# Editing a minibinder against a lumazine-binding protein

The target is a lumazine-binding protein from Desulforamulus aeronauticus, possibly just one domain of it.

Target sequence: MLILGLDLLIFQLGPNTYEKYILRKHIEKVMFVCNNYSWENYSGKEGMEFFSKDMQRILYLNDIKYNIQYIKENKVISKGYIDRINDIKTDGKKAQISLVSRRIITDIKSTADFKTLMVISLYKENNKWIIDNIIFSKKEVL

Starting binder sequence: MKKITLKELKEKLLEISSNSKNQSEFREKAKDFAKDKAVDPKSINSKDLIILIFIFGPFGGLASLIYELINRKE

Backbone model:
Amino acid sequence: MLILGLDLLIFQLGPNTYEKYILRKHIEKVMFVCNNYSWENYSGKEGMEFFSKDMQRILYLNDIKYNIQYIKENKVISKGYIDRINDIKTDGKKAQISLVSRRIITDIKSTADFKTLMVISLYKENNKWIIDNIIFSKKEVL
Amino acid sequence: MKKITLKELKEKLLEISSNSKNQSEFREKAKDFAKDKAVDPKSINSKDLIILIFIFGPFGGLASLIYELINRKE
């Protein structure tokens, strides 16, 4: 019975399976929006709406114009991918996602293709997942 | 001013990030580390520079610090 088998599969997947699926789709969108751009249309605010007010203030107040300057002057094109999602932990109100991000960055001099381990902390507010911290591994994943 | 390599800067910022609770703590520790440092111009390479700028600029709020460290003169 396909229906009974599906019910057993859902039960076997453990708690918060639906929310983990939502978080997976959410972080895929975040990483795509944040990491795919061209110097021709780079605003410096790509994906800022996904972050908490504190992180928006930090990223905006600190140095967004220096990022814009570098990207425009060097005619940077960024392509970003999630290489893999290692883990999603959540209780339905807070979450932590461990993933490996891959970036391919082209400028007027070179192309770089690199991977970075990221641990992303999120909380749910008004039925939306909001990023409140990002930690990079002290060991780069290549 | 103490000279460091671009690779050492990258590795130290990664270490500080992994040992910080939040972005404010990360930025404070990174600034404290960088107060007496300058990047050796001979150590600048495309790979480490791109990693520093595109990881720690938009996601770390450190673009001006990285720019300053690379362009400091002694």

All structures and binding effects here are computed rather than measured, so they may be mistaken.

## Leu14 to Lys, Pro58 to Phe

This mutant of the binder is predicted to be strongly deleterious. In the parent sequence, Leu14 of helix 1 rests against target Lys138, and the loop residue Pro58 grazes target Leu59 and Asn67. The mutant cannot be placed reliably, so charge repulsion at 14 and crowding at 58 are only guesses.

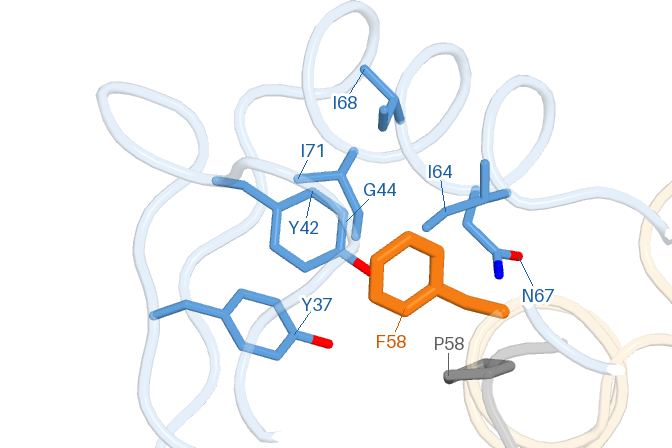
Pro58 to Phe, laid onto the parent's pose near target Tyr37, Tyr42 and Asn67, with the old side chain gray, the new one orange and target residues blue. Only one of the repeated predictions is pictured each time, with dashes for its possible hydrogen bonds; the description keeps to bonds found in a majority of the models.

## Glu15 to Trp, Leu49 to Gly, Ile51 to Val, Leu62 to Lys

Together these edits are predicted to be strongly deleterious. Of the original residues, only Ile51 makes a firm contact, with target Phe114. Valine shortens that side chain and glycine may loosen helix 3, but no dependable pose emerges to check either idea.

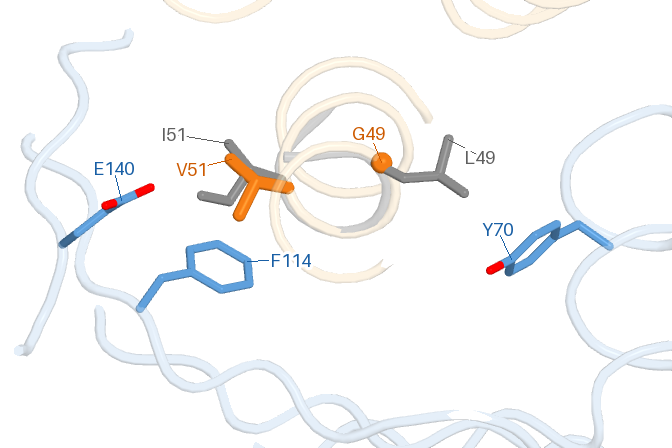
Ile51 to Val and Leu49 to Gly, with target Tyr70 and Phe114.

## Gln23 to Tyr, Ser64 to Tyr

This pair is predicted to be beneficial and becomes the parent sequence. Gln23, in helix 2, touches target Met55 and hydrogen-bonds to the backbone of Ile134. Tyrosine gives up that bond but spreads across target Met55, Ile58, Leu59 and Phe136, a hydrophobic patch suited to a ring, while its backbone bonds to Asn133.

In helix 4, Tyr64 stays against target Asp63 and Tyr66, as serine did. Binder Arg27 also gains a salt bridge to Asp63. Tyr23 looks the likelier contributor, though the edits arrive together.

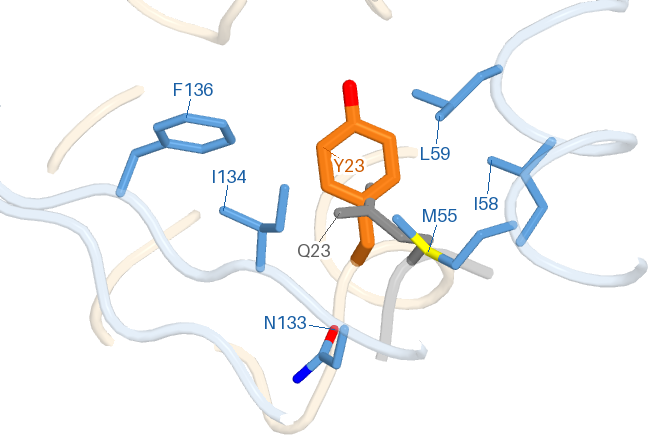
Gln23 to Tyr, with target Met55, Ile58, Leu59 and Phe136.

## Glu11 to Thr, Pro58 to Leu

The prediction here is deleterious. Thr11 loses a faint contact with target Lys138, and Leu58 trades proline's contact with target Cys34 for Met31, Phe51 and Met118. These hydrophobic partners look suitable, so the contacts do not explain the loss.

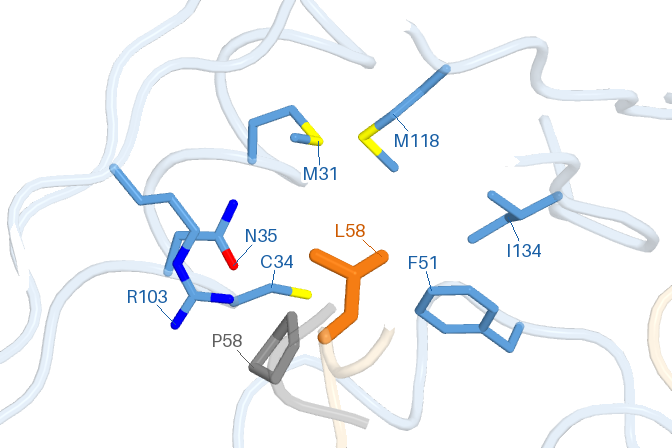
Pro58 to Leu, with target Met31, Cys34, Phe51 and Met118.

## Pro58 to Asp, Phe59 to Met, Tyr64 to Ala, Leu65 to Lys

A strongly deleterious effect is predicted. Asp58 forms a salt bridge with target Arg103, and Met59 moves from target Phe51 and Leu59 toward Cys34, Met118, Ile134 and Phe136. Ala64 keeps the old contacts, and Lys65 makes no lasting ones. Binder Tyr23 loses target Leu59 and Phe136, so rearranging the loop may cost packing elsewhere.

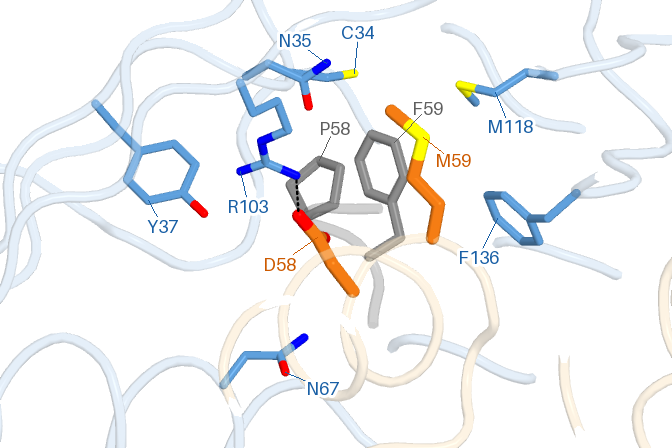
Phe59 to Met and Pro58 to Asp, with target Cys34, Arg103 and Met118.

## Phe56 to Gln, Ala63 to Lys

These edits are predicted to be strongly deleterious. Gln56, in the loop, still meets target Phe136, but an amide is probably a poorer partner for that ring. Lys63, in helix 4, swaps a backbone hydrogen bond to target Asp63 for a bond to Asn67. Binder Ile55 also leaves target Phe114.

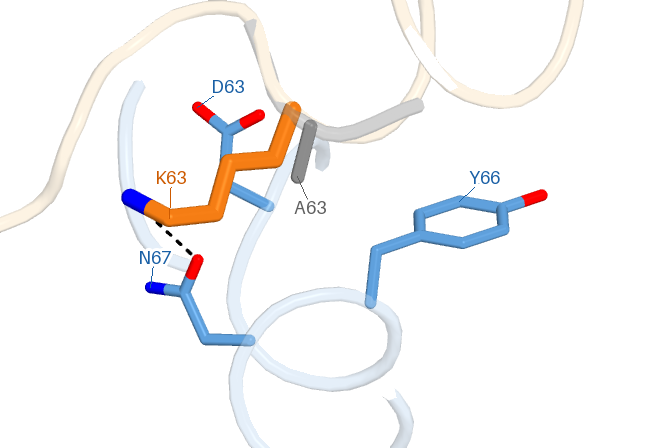
Ala63 to Lys, with target Asp63, Tyr66 and Asn67.

## Leu14 to Gln, Tyr23 to Ala, Leu62 to Phe, Tyr64 to Gly

The combination is predicted to be deleterious. Ala23 retains only target Met55, and Gly64 merely brushes target Asp63 and Tyr66. Gln14 adds a hydrogen bond to the target backbone at Ser137, while Phe62 stays peripheral. Uncovering the hydrophobic patch under residue 23 is a plausible cost.

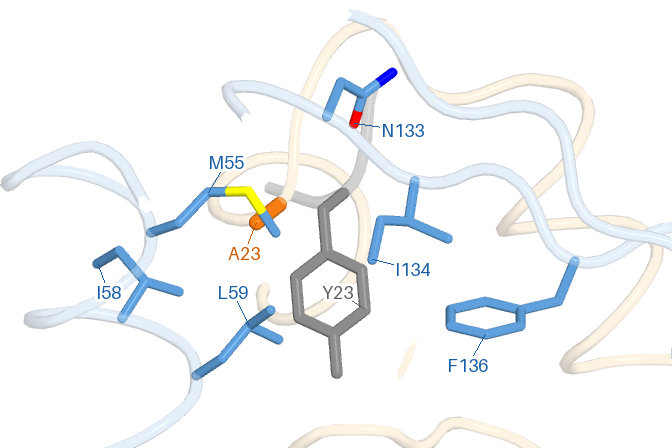
Tyr23 to Ala, with target Met55, Ile58, Leu59 and Phe136.

## Phe56 to Arg, Leu62 to Ala

This mutant is predicted to be strongly deleterious. Arg56 remains against target Phe136, and residue 62 hardly reaches the target in either form. Binder Arg27 loses its salt bridge. As with glutamine, a polar group at 56 may suit the aromatic surface poorly.

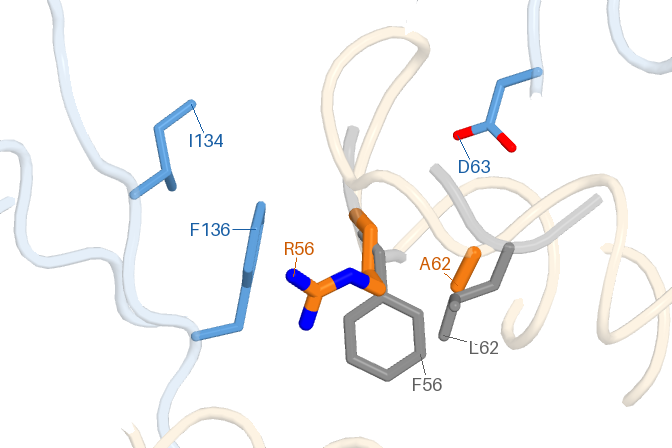
Phe56 to Arg and Leu62 to Ala, with target Asp63, Ile134 and Phe136.

## Ile50 to Tyr, Phe59 to Arg

The pair is predicted to be deleterious. Tyr50, in helix 3, keeps target Ile105, Asp107 and Ala112 and adds hydrogen bonds to Asp107 and the Ser110 backbone. Arg59 leaves target Phe51 and Leu59 for a salt bridge with Glu46. The new polar bonds may not repay the lost hydrophobic contact and the Arg27 salt bridge, which breaks again.

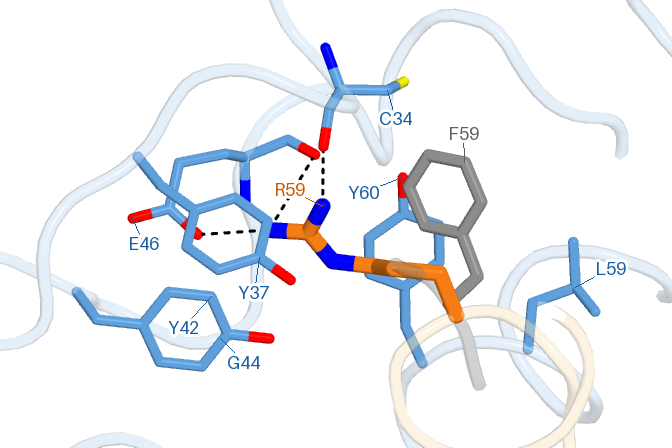
Phe59 to Arg, with target Cys34, Tyr42, Glu46 and Tyr60.

## Glu11 to Asp, Tyr23 to Trp

A deleterious effect is predicted for these edits. Asp11 is as marginal as glutamate. Trp23 holds target Met55 and Ile58 but exchanges Leu59 and Phe136 for Asn133 and Ile134, while binder Lys21 and Arg27 lose their polar links. The larger ring appears to fit this patch less well.

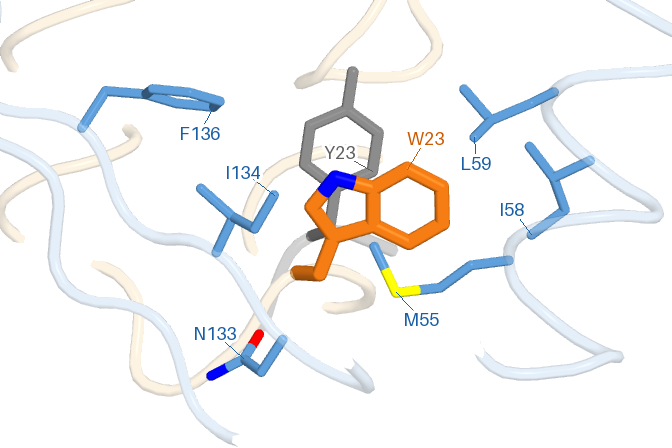
Tyr23 to Trp, with target Met55, Ile58, Asn133 and Ile134.

## Phe59 to Arg, Tyr64 to Gly

Here the prediction is strongly deleterious. This time Arg59 hydrogen-bonds to target Asn35 and sits near Arg103, where like charges should repel. Gly64 nearly lets go of target Asp63 and Tyr66 and may weaken helix 4. In both of its poses, arginine gives up phenylalanine's hydrophobic partners.

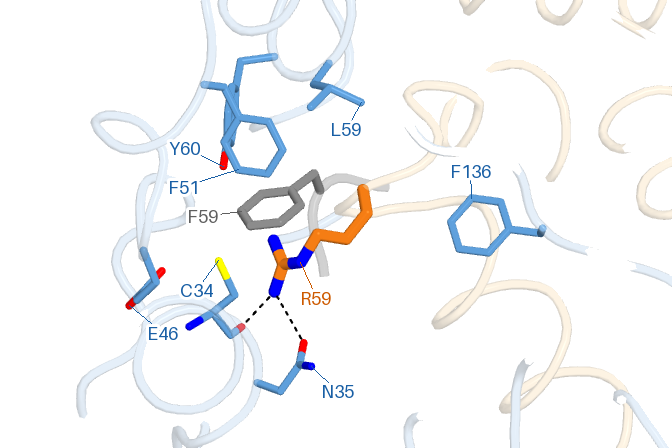
Phe59 to Arg, with target Asn35, Glu46, Phe51 and Leu59.

## Leu14 to Ala, Arg27 to Met

These changes are predicted to be deleterious. Ala14 slips from target Ser137 and Lys138 to Lys139. Met27, in helix 2, touches target Asn62 but loses Ile58 and cannot form the salt bridge to Asp63. Either loss could account for the result.

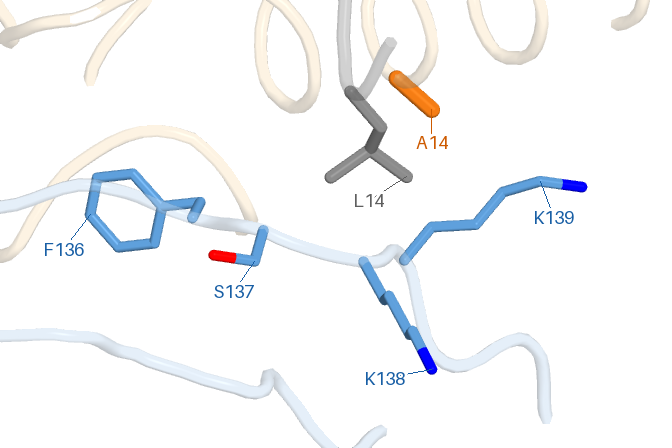
Leu14 to Ala, with target Ser137, Lys138 and Lys139.

## Phe56 to Leu, Pro58 to Glu

This mutant is predicted to be neutral, and the parent sequence stays. Leu56 keeps a hydrophobic side chain on target Phe136. Glu58 leaves target Cys34, hydrogen-bonds to Tyr37 and pairs with Arg103. Both edits may be tolerated, or one may offset the other. Binder Tyr23 loses target Phe136 here too, so that loss alone need not be costly.

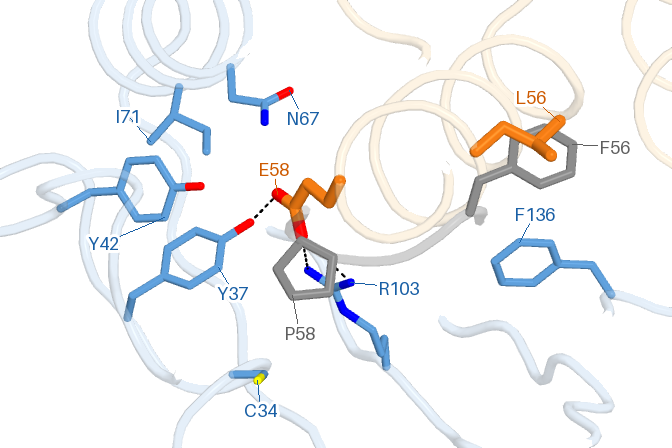
Pro58 to Glu and Phe56 to Leu, with target Tyr37, Arg103 and Phe136.

## Ser24 to Val, Phe54 to Leu

The predicted effect is strongly deleterious. Phe54, in helix 3, nestles among target Tyr70, Ile71, Val76 and Ile105. Leucine no longer reaches Val76, though its backbone bonds to Arg103. Val24 loses only a glancing contact with target Ile58, so an underfilled pocket at 54 seems the likelier cause.

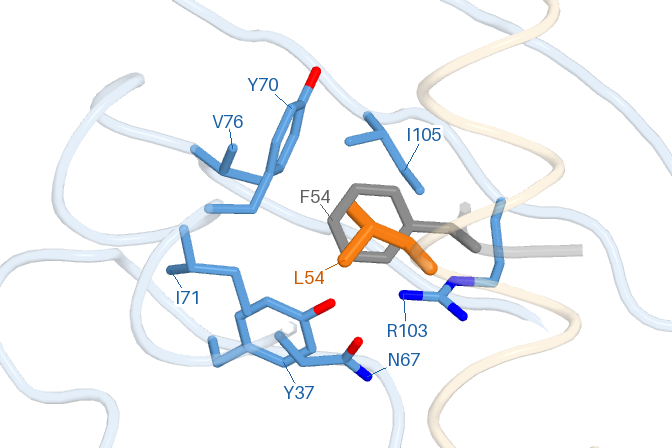
Phe54 to Leu, with target Tyr70, Ile71, Val76 and Ile105.

## Ile50 to Phe, Phe56 to Trp, Phe59 to Leu, Ala63 to Pro

As a set, these edits are predicted to be strongly deleterious. Phe50 adds target Thr111, Trp56 stays on target Phe136, and Leu59 trades target Leu59 for Cys34. Pro63 meets target Tyr66 and Asn67 but lacks the amide hydrogen to bond with Asp63. Binder Ile55 loses target Phe114. No single cause stands out.

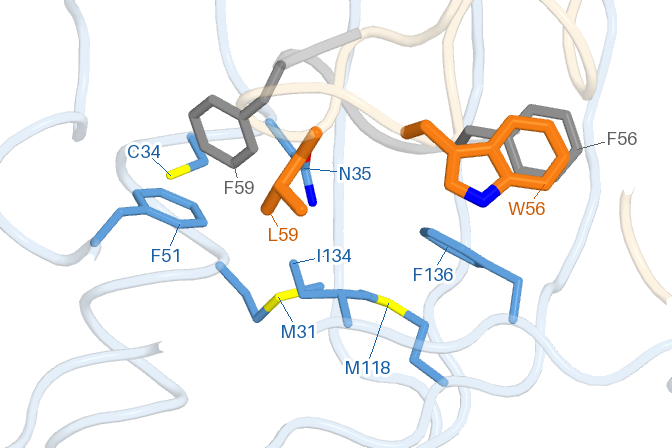
Phe59 to Leu and Phe56 to Trp, with target Cys34, Phe51 and Phe136.

## Leu14 to Gln, Ile50 to Ala

This pair is predicted to be strongly deleterious, and its pose is too uncertain to read. The parent's Ile50 covers target Ile105, Asp107 and Ala112, which alanine could hardly do. Gln14 appeared earlier in a mutant that still docked, which casts suspicion on Ala50 without isolating it.

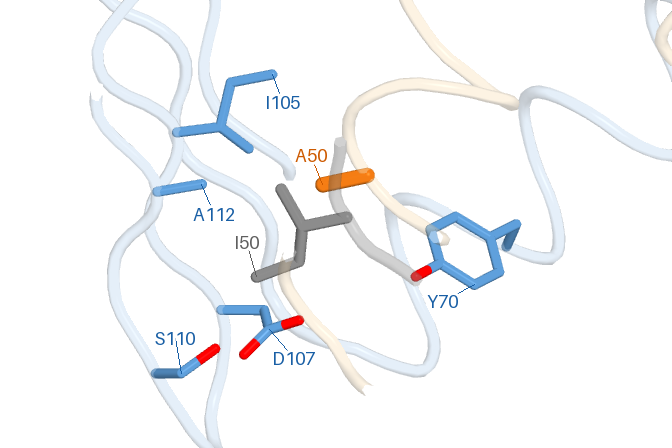
Ile50 to Ala, with target Ile105, Asp107 and Ala112.

## Pro58 to Tyr, Ala63 to Lys

The edits are predicted to be strongly deleterious. Tyr58 leaves target Cys34 for Asn35, Arg103, Met118 and Phe136, hydrogen-bonding to Asn35. Lys63 rests on target Tyr66 without the backbone bond to Asp63. The added contacts bring no predicted gain, perhaps because a bulky ring strains the loop.

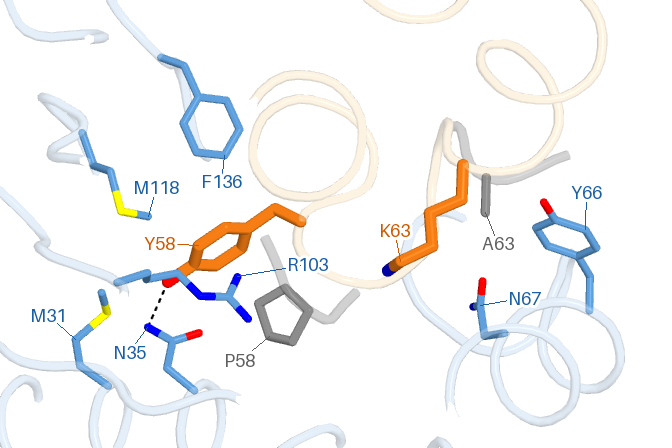
Pro58 to Tyr and Ala63 to Lys, with target Asn35, Tyr66, Arg103 and Met118.

## Gly57 to Ala, Phe59 to Trp, Tyr64 to Ser, Tyr67 to Gln

This combination is predicted to be beneficial and becomes the parent sequence. Trp59 moves from target Phe51 and Leu59 to Cys34, Tyr37 and Tyr60, whose rings should suit an indole, and its backbone bonds to Asn67. Ala57 makes only light contacts but may stiffen the loop.

Ser64 and Gln67 both keep target Tyr66, although the backbone bond from residue 64 to target Asp63 goes. Trp59 is the most visible change, but the credit belongs to the set.

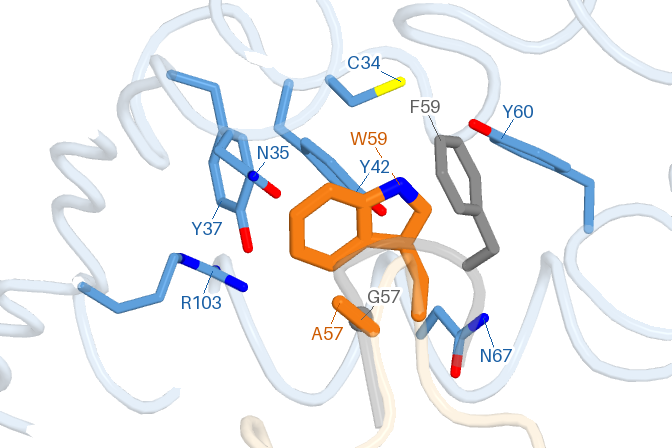
Phe59 to Trp and Gly57 to Ala, with target Cys34, Tyr37, Tyr60 and Asn67.

## Tyr23 to Gln, Ile55 to Arg

The mutant is predicted to be deleterious. Gln23 recovers its bond to the target backbone at Ile134 but abandons Met55, Ile58, Leu59 and Phe136. Arg55, in helix 3, keeps target Phe114 and Thr116 and adds hydrogen bonds to Thr116 and the Lys115 backbone. Again, polar bonds seem not to replace hydrophobic cover.

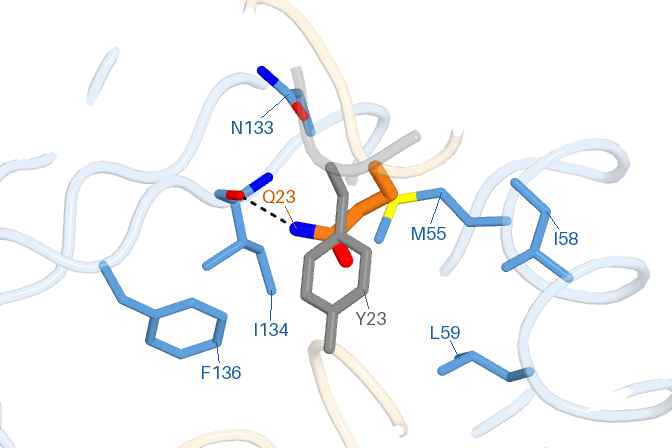
Tyr23 to Gln, with target Met55, Ile58, Ile134 and Phe136.

## The final design

The best design carries Gln23 to Tyr, Gly57 to Ala, Phe59 to Trp and Tyr67 to Gln, with residue 64 back to serine. It is predicted to be a large improvement on the start, with a confidently modelled interface.

Final binder sequence: MKKITLKELKEKLLEISSNSKNYSEFREKAKDFAKDKAVDPKSINSKDLIILIFIFAPWGGLASLIQELINRKE

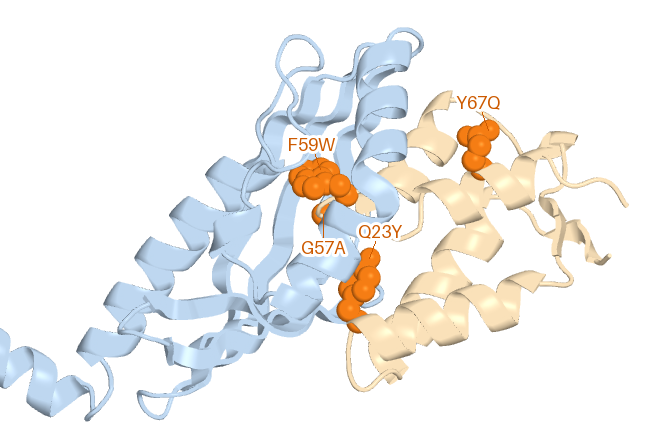
The final complex, with the target pale blue, the binder pale orange and side chains that differ from the start as orange spheres.

## What this target wants

The predictions favor well-fitted hydrophobic side chains, though every mutant combines edits and each preference is an inference. Aromatic rings suit three binder positions: tyrosine at 23 over target Met55, Ile58 and Leu59, phenylalanine at 54 in the pocket beside target Tyr70, and tryptophan at 59 against target Tyr37 and Tyr60.

Binder Ile50, Ile51 and Ile55 cover the target strands around Ile105, Ala112 and Phe114, and position 56 favors phenylalanine or leucine against target Phe136. At the edges, binder Leu14 rests on target Lys138 and binder Arg27 pairs with target Asp63. Position 64 needs no ring.

The predictions disfavor shrinking the hydrophobic anchors, polar residues at 56, arginine at 59, large hydrophobic residues at 58, lysine or proline at 63, and glycine in the helices. Extra hydrogen bonds or salt bridges are not expected to make up for lost hydrophobic fit.